# Editing a minibinder against a polynucleotide kinase

The surface this binder covers, on a polynucleotide kinase from Cytophagales, consists mostly of loops bearing a mix of aromatic, polar and charged side chains. The binder is a 65-residue protein with three helices. Every structure and binding effect described here is a computational prediction, not a measurement.

Target sequence: MKTASYPIIFLDIDGVLCTQNQWKADVIAEDGYSEFNAKCIENLNRLIEQTKAKVILTSSRRINKTVDEFGAILKRRGFHGQIVGKINEKTELDSSSRSEEIVGWLERNGVPDKYVILDDDTRLAQLGESYLPHWVRTIYHRGLDEEALQRALQILND

Starting binder: SLPPFLQVVLRHQFRGMNLAEIQQHIEDGIREYEENPSEELAEEYESAREFLALIIAYRARLAGQ

This is the structural model for those sequences.
Amino acid sequence: MKTASYPIIFLDIDGVLCTQNQWKADVIAEDGYSEFNAKCIENLNRLIEQTKAKVILTSSRRINKTVDEFGAILKRRGFHGQIVGKINEKTELDSSSRSEEIVGWLERNGVPDKYVILDDDTRLAQLGESYLPHWVRTIYHRGLDEEALQRALQILND
Amino acid sequence: SLPPFLQVVLRHQFRGMNLAEIQQHIEDGIREYEENPSEELAEEYESAREFLALIIAYRARLAGQ
Repeated sequence: MKTASYPIIFLDIDGVLCTQNQWKADVIAEDGYSEFNAKCIENLNRLIEQTKAKVILTSSRRINKTVDEFGAILKRRGFHGQIVGKINEKTELDSSSRSEEIVGWLERNGVPDKYVILDDDTRLAQLGESYLPHWVRTIYHRGLDEEALQRALQILND
Repeated sequence: SLPPFLQVVLRHQFRGMNLAEIQQHIEDGIREYEENPSEELAEEYESAREFLALIIAYRARLAGQ
């Protein structure tokens, strides 16, 4: 199994790039998709520029969207990085936890030398000792803010 | 099919939860906010309370079937 030669960001969207009220439908941008938090997008660009990391999309928003389709959505909102895949190719959501999906990817593809998990879901505490240090827990309404960015940089530079 | 209000929340952290688990999670979050309120989260808190009322009403309708 071949491990990645570049750092990997396992990227969620809700609570990371989209910080809108989680109990209401999203405010929609001109292209017909959710508005994202511009500061969080800027910080993702800063993270990628400094580390050369590439993105694996973990979000449930990945379902029935190709990497290119979601990449276009992000580019229209100012994203400059590269999405290289999705956590898996499921065509519908099931009962698998985010922890199970991430661990499954790592088992199939090998553990990258450097990676970070950006996610607000507190159930990721179930990741286990080997993986927990790579998790940057965001706060839903703040997302990938300055504090989360600095923690992600520390992980990817360590 | 699921009512529209439930479809909004199932895209994220409520995957794999049944209605009772979702209700409990919301009630826990409301309690946590009420114990340590903040202006920053006030709008989200009010939305959560409204959503709780919808879940309670929906579950009551299902129980009456």

Each step edits the incumbent, meaning the best design so far, and is compared with it. Edited positions always belong to the binder.

## Step 1: R to W at position 15, S to R at position 47

Can you tell how predicted binding shifts, if at all, with this pair?

Result: It shifts far downward. In helix 1, R15 contacts target L93, D94 and S96; in helix 3, S47 contacts target N21 and W23. The variant cannot be placed reliably, so its contacts are unknown, and neither edit can be blamed alone.

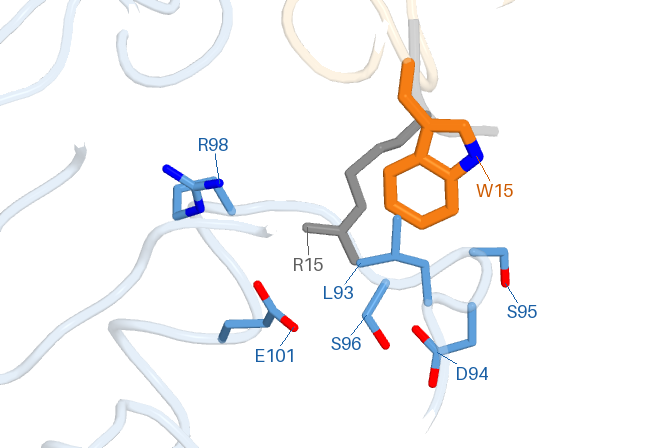
R to W at position 15 near target L93, D94 and S96, with the old side chain gray, the new one orange and target residues blue. Each close-up shows one of several predicted models, with close polar atoms joined by dashes; only those that persist from model to model count as bonds in the text.

## Step 2: Q to H at position 13

Would you expect this helix 1 edit to loosen the binder's hold?

Result: Yes, the predicted hold loosens. Q13 only grazes target Q22 and R123, while histidine settles against target D14, Q22 and Y140. Binder R11 loses its salt bridges to target D14 and D26, suggesting that the ring disturbs a useful neighbor.

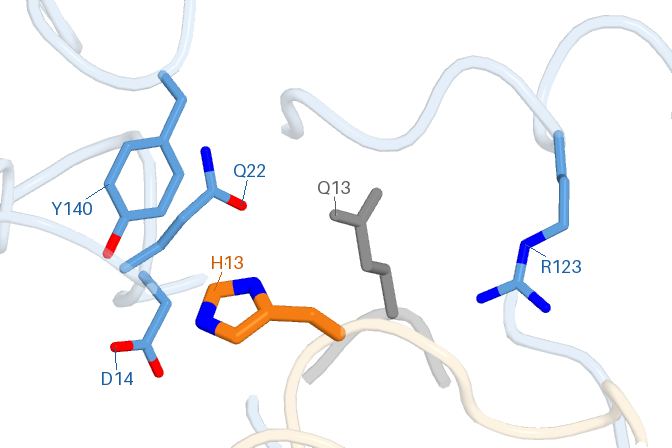
Q to H at position 13, with target D14, Q22, R123 and Y140.

## Step 3: S to D at position 47

Does an acidic side chain here help or hurt predicted binding?

Result: Neither. Aspartate keeps serine's contacts with target N21 and W23 and adds a salt bridge to target K24. Binder E40 loses its bridge to target R142, which may cancel the gain.

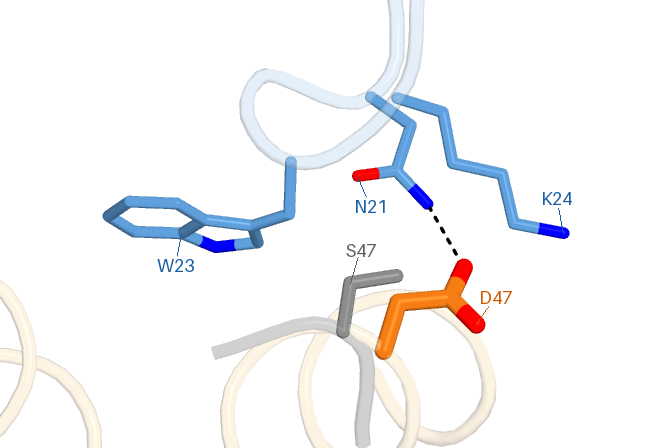
S to D at position 47, with target N21, W23 and K24.

## Step 4: R to Q at position 15

How would you rate this edit's effect on predicted binding?

Result: Neutral, most likely. Glutamine stays against target L93 and gives up the salt bridge to target D94, while a backbone hydrogen bond to target R123 appears. Arginine's charge seems dispensable here.

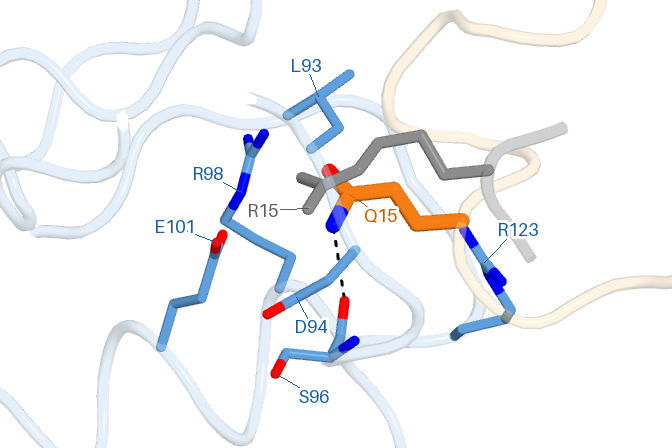
R to Q at position 15, with target L93, D94 and R123.

## Step 5: R to T at position 15

Which way, if any, does predicted binding shift with threonine?

Result: It barely shifts. Like glutamine, threonine touches target L93 and has a backbone hydrogen bond to target R123. Even a short side chain apparently matches what arginine contributes.

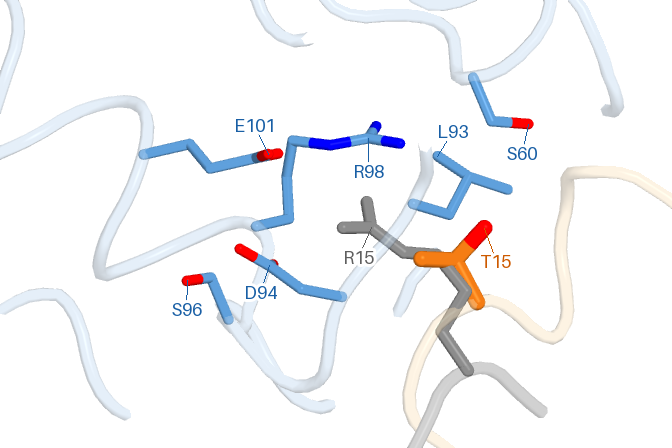
R to T at position 15, with target S60, L93 and D94.

## Step 6: A to R at position 53

Would you expect this helix 3 edit to loosen the hold?

Result: No, the predicted hold is about the same. Neither residue makes lasting contact with the target, so the added charge presumably has no partner there.

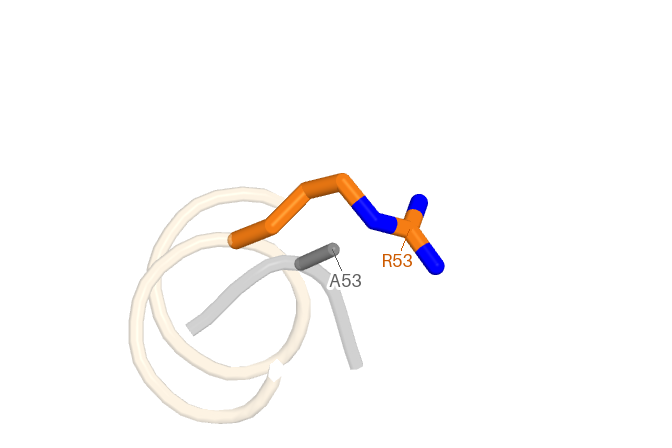
A to R at position 53, with no target residue close enough to draw.

## Step 7: R to F at position 15, I to V at position 26

Does this pair help or hurt predicted binding?

Result: It helps greatly, and the variant becomes the incumbent. F15 leaves arginine's partners, target L93, D94 and S96, to lie against target D14. In helix 2, the smaller V26 keeps isoleucine's contact with target W23. Binder R11 loses its bridge to target D14 but also moves clear of the like-charged target R61. The ring may fit its new location better, although neither edit is tested alone.

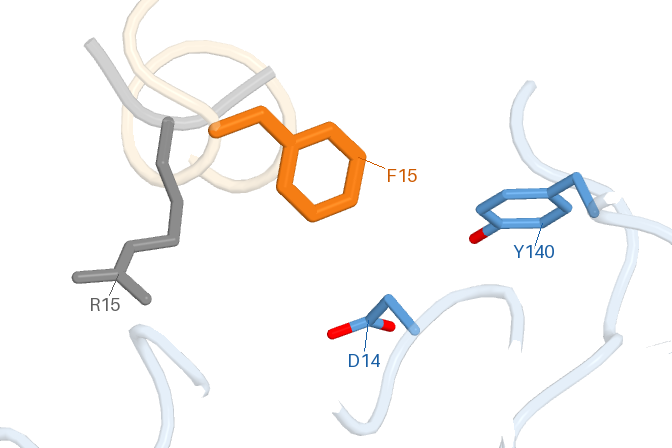
R to F at position 15, with target D14 and Y140 and the old binder laid onto the new pose.

## Step 8: R to T at position 11

How would you rate this helix 1 edit for predicted binding?

Result: Harmful, most likely. R11 now hydrogen-bonds to the backbone of target N21, Q22 and K24 and forms a salt bridge with target D26. Threonine merely brushes target S60, and is probably too short to serve that loop.

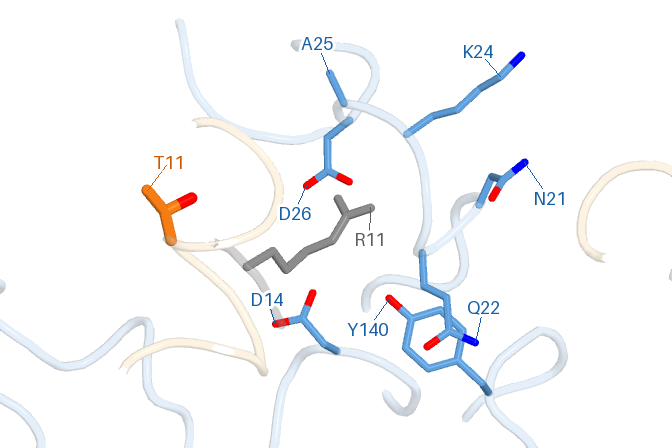
R to T at position 11, with target N21, Q22, K24 and D26.

## Step 9: E to I at position 44

Can you tell how predicted binding responds to this helix 3 edit?

Result: It shifts downward. E44 rests against target N21 and W23 and hydrogen-bonds to target Q22. Isoleucine touches target N21 and H141, but its side chain cannot accept a hydrogen bond. Losing the Q22 and W23 contacts probably explains the drop.

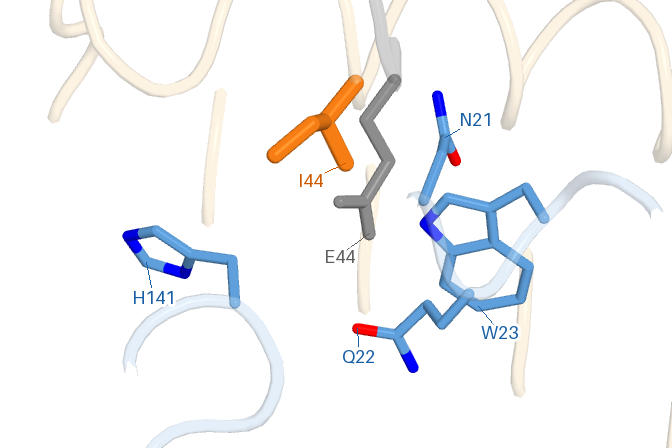
E to I at position 44, with target N21, Q22, W23 and H141.

## Step 10: R to I at position 11

Would you expect isoleucine here to loosen the hold?

Result: Yes, the predicted hold loosens sharply, and no dependable binding arrangement emerges. A hydrocarbon side chain can supply neither arginine's hydrogen bonds nor its charge, a plausible cause.

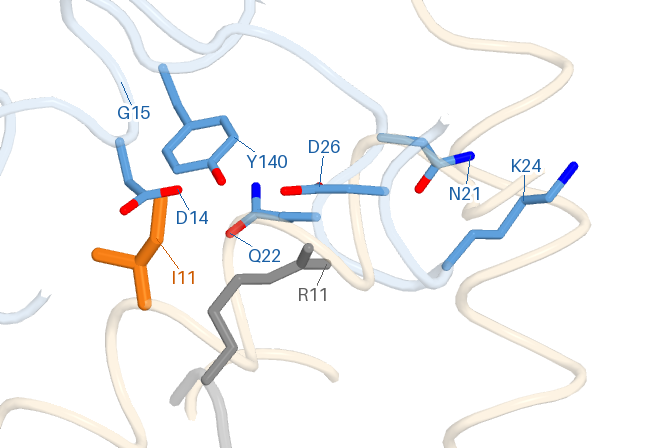
R to I at position 11, laid onto the earlier design's pose, with target N21, Q22, K24 and D26.

## Step 11: G to D at position 29

Does this helix 2 edit help or hurt predicted binding?

Result: It helps, and the edit joins the incumbent. Glycine has no steady partner, whereas aspartate hydrogen-bonds to target Q22 and W23. Binder S47 also comes against W23. A compact polar side chain probably fills unused space, and replacing flexible glycine may steady the helix.

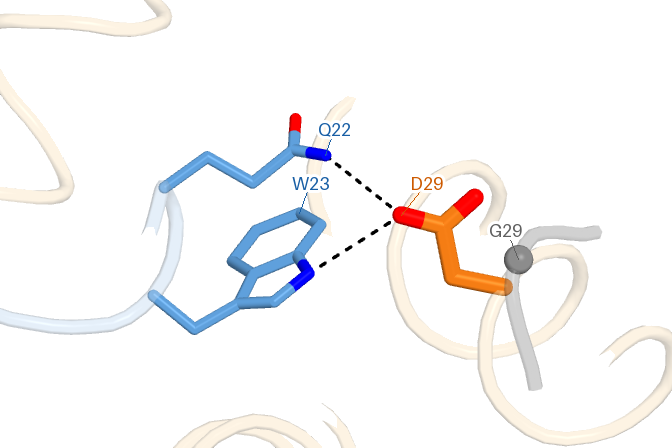
G to D at position 29, with target Q22 and W23.

## Step 12: F to V at position 51

How would you rate this helix 3 edit for predicted binding?

Result: Harmful, most likely. Both residues touch target W23, but valine presumably covers less of its broad ring. Binder F15 also loses its contact with target Y140.

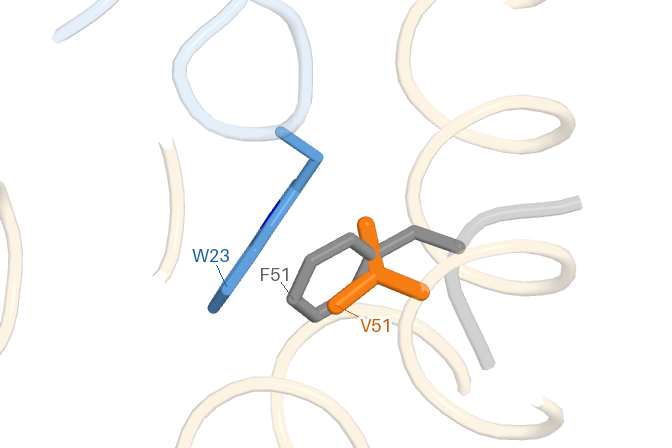
F to V at position 51, with target W23.

## Step 13: R to D at position 11, F to L at position 15

How does predicted binding shift, if at all, with this pair?

Result: It shifts downward, and the binder sits differently. D11 hydrogen-bonds to the backbone of target D26, but puts like charges together where arginine forms a salt bridge. L15 touches target L93 in place of F15's partners, target D14, Y140 and R123. Either edit could contribute.

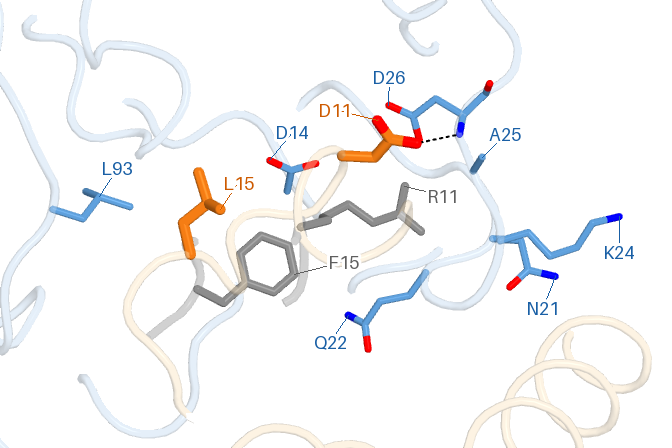
R to D at position 11 and F to L at position 15, with target D14, D26 and L93.

## Step 14: H to F at position 12

Would you expect this helix 1 ring swap to loosen the hold?

Result: Yes, it is predicted to loosen. Both rings lie against target Q22 and W23, but binder R11 loses its hydrogen bond to target N21 and binder F15 leaves target Y140. The larger, nonpolar ring may displace its neighbors.

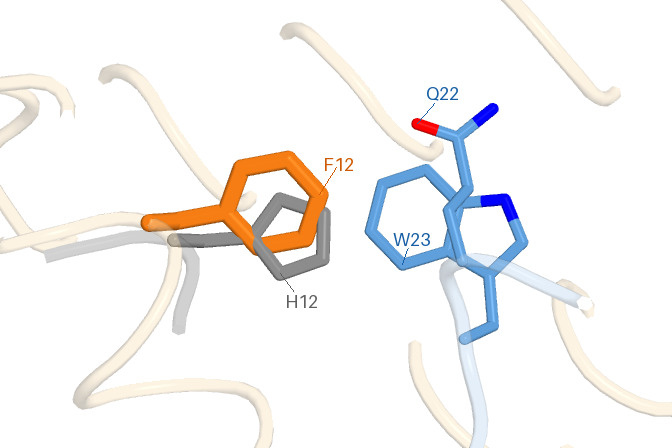
H to F at position 12, with target Q22 and W23.

## Step 15: R to Q at position 11

Does glutamine here help or hurt predicted binding?

Result: It hurts. Glutamine hydrogen-bonds to the backbone of target Q22, K24 and D26, but cannot form the salt bridge, and binder H12 loses target Q22 and W23. Hydrogen bonding seems insufficient without arginine's reach and charge.

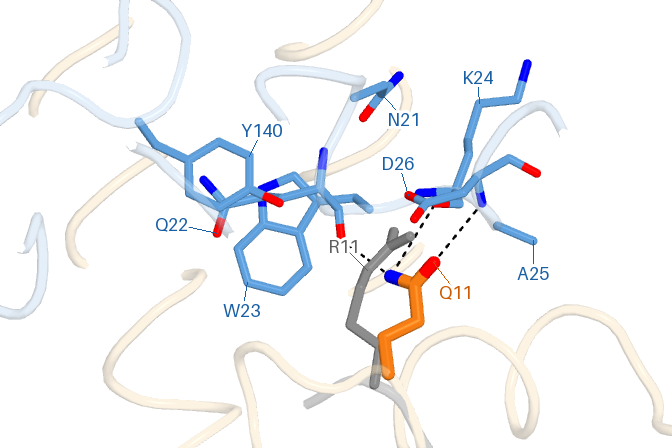
R to Q at position 11, with target N21, Q22, K24 and D26.

## Step 16: G to R at position 16, D to R at position 29

How would you rate this pair for predicted binding?

Result: Harmful, most likely. G16, in a loop, hardly reaches target R123; arginine meets target S95, S96 and S97 and forms a salt bridge with target E101. R29 still contacts target Q22 and W23. However, the binder moves and its R11 loses target N21. The new contacts may come at the expense of the existing fit, with neither edit's share known.

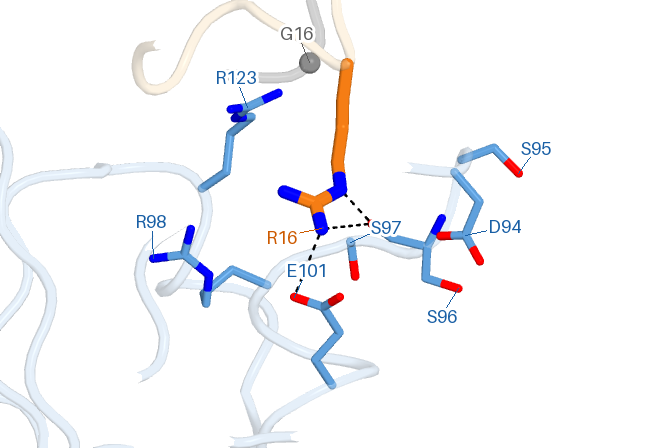
G to R at position 16, with target S95, S96, S97 and E101.

## Step 17: F to R at position 15, D to S at position 29

Can you tell which way, if any, predicted binding shifts with this pair?

Result: It shifts far downward. R15 touches target L93 instead of target D14 and Y140, and S29 only skims target Q22 and W23, which aspartate hydrogen-bonds. The binder is repositioned, and the loss cannot be divided between the edits.

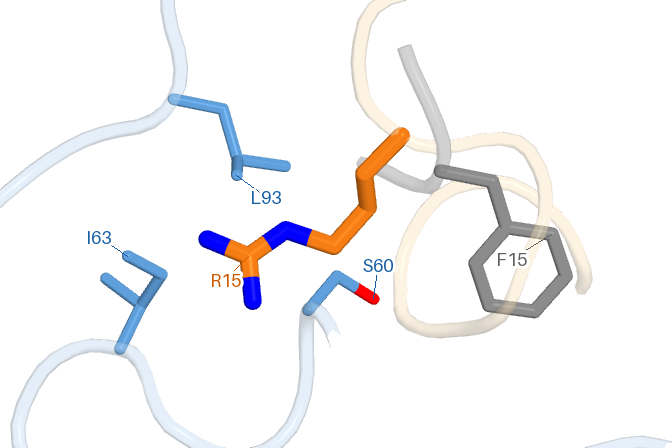
F to R at position 15, with target S60, I63 and L93 and the old binder laid onto the new pose.

## Step 18: F to R at position 14

Would you expect this helix 1 edit to loosen the hold?

Result: No, it tightens the predicted hold, and the variant becomes the incumbent. Both side chains rest against target L93, as the hydrocarbon stem of arginine allows. The contacts do not explain the gain.

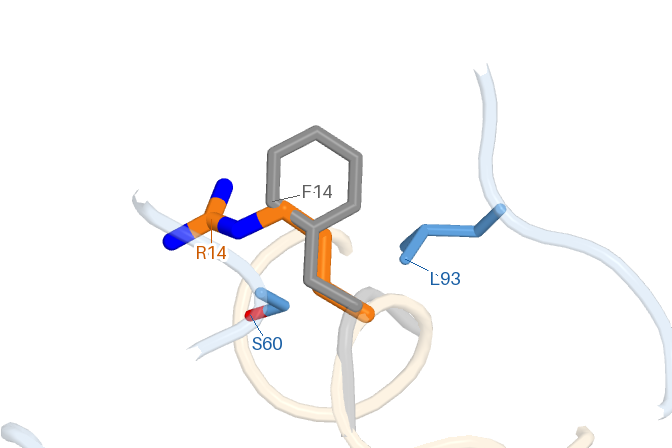
F to R at position 14, with target S60 and L93.

## Step 19: D to N at position 29

Does removing this charge help or hurt predicted binding?

Result: Neither. Asparagine loses aspartate's hydrogen bonds but lies against target W23, to which binder Y33 now hydrogen-bonds. The charge appears optional, perhaps because other contacts compensate. The incumbent keeps D29.

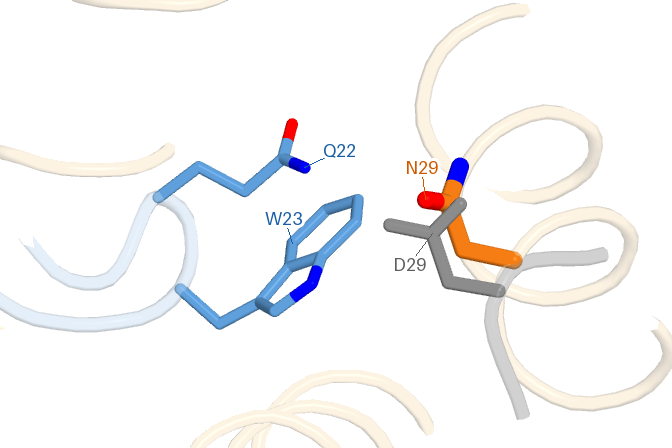
D to N at position 29, with target Q22 and W23.

## The final design

The best design comes from step 18 and is predicted to bind far better than the start. It carries F to R at position 14, R to F at position 15, I to V at position 26 and G to D at position 29.

Final binder: SLPPFLQVVLRHQRFGMNLAEIQQHVEDDIREYEENPSEELAEEYESAREFLALIIAYRARLAGQ

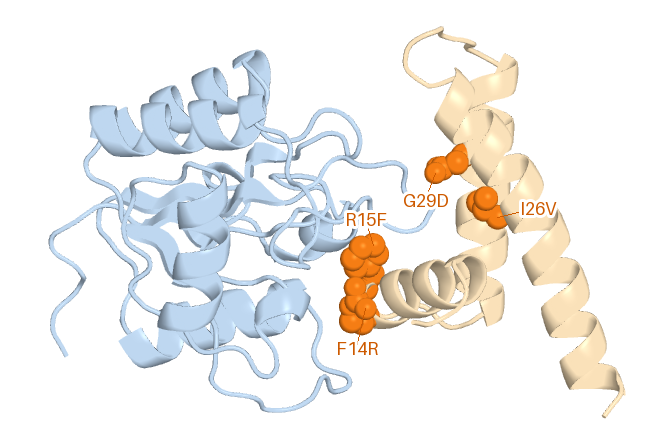
The whole final complex, with the target pale blue, the binder pale orange and side chains that differ from the start as orange spheres.

## What this target wants

The predictions favor a binder that surrounds target W23 and hydrogen-bonds to the loop carrying it. Binder V8, H12, H25, V26, E44, S47, A48 and F51 all lie against that tryptophan. Among these, the favored choices are histidine over phenylalanine at 12, glutamate over isoleucine at 44, and phenylalanine over valine at 51.

Binder position 11 favors arginine, which reaches both the loop's backbone and target D26. Position 29 suits a compact polar residue, aspartate or asparagine, and position 47 accepts serine or aspartate. Arginine is preferred to phenylalanine at 14, for reasons unclear. Phenylalanine at 15, against target D14 and Y140, belongs to the best designs, though its benefit is never separated from that of valine at 26.

The predictions argue against replacing binder R11, placing histidine at 13, or adding contacts that unsettle the fit around target W23.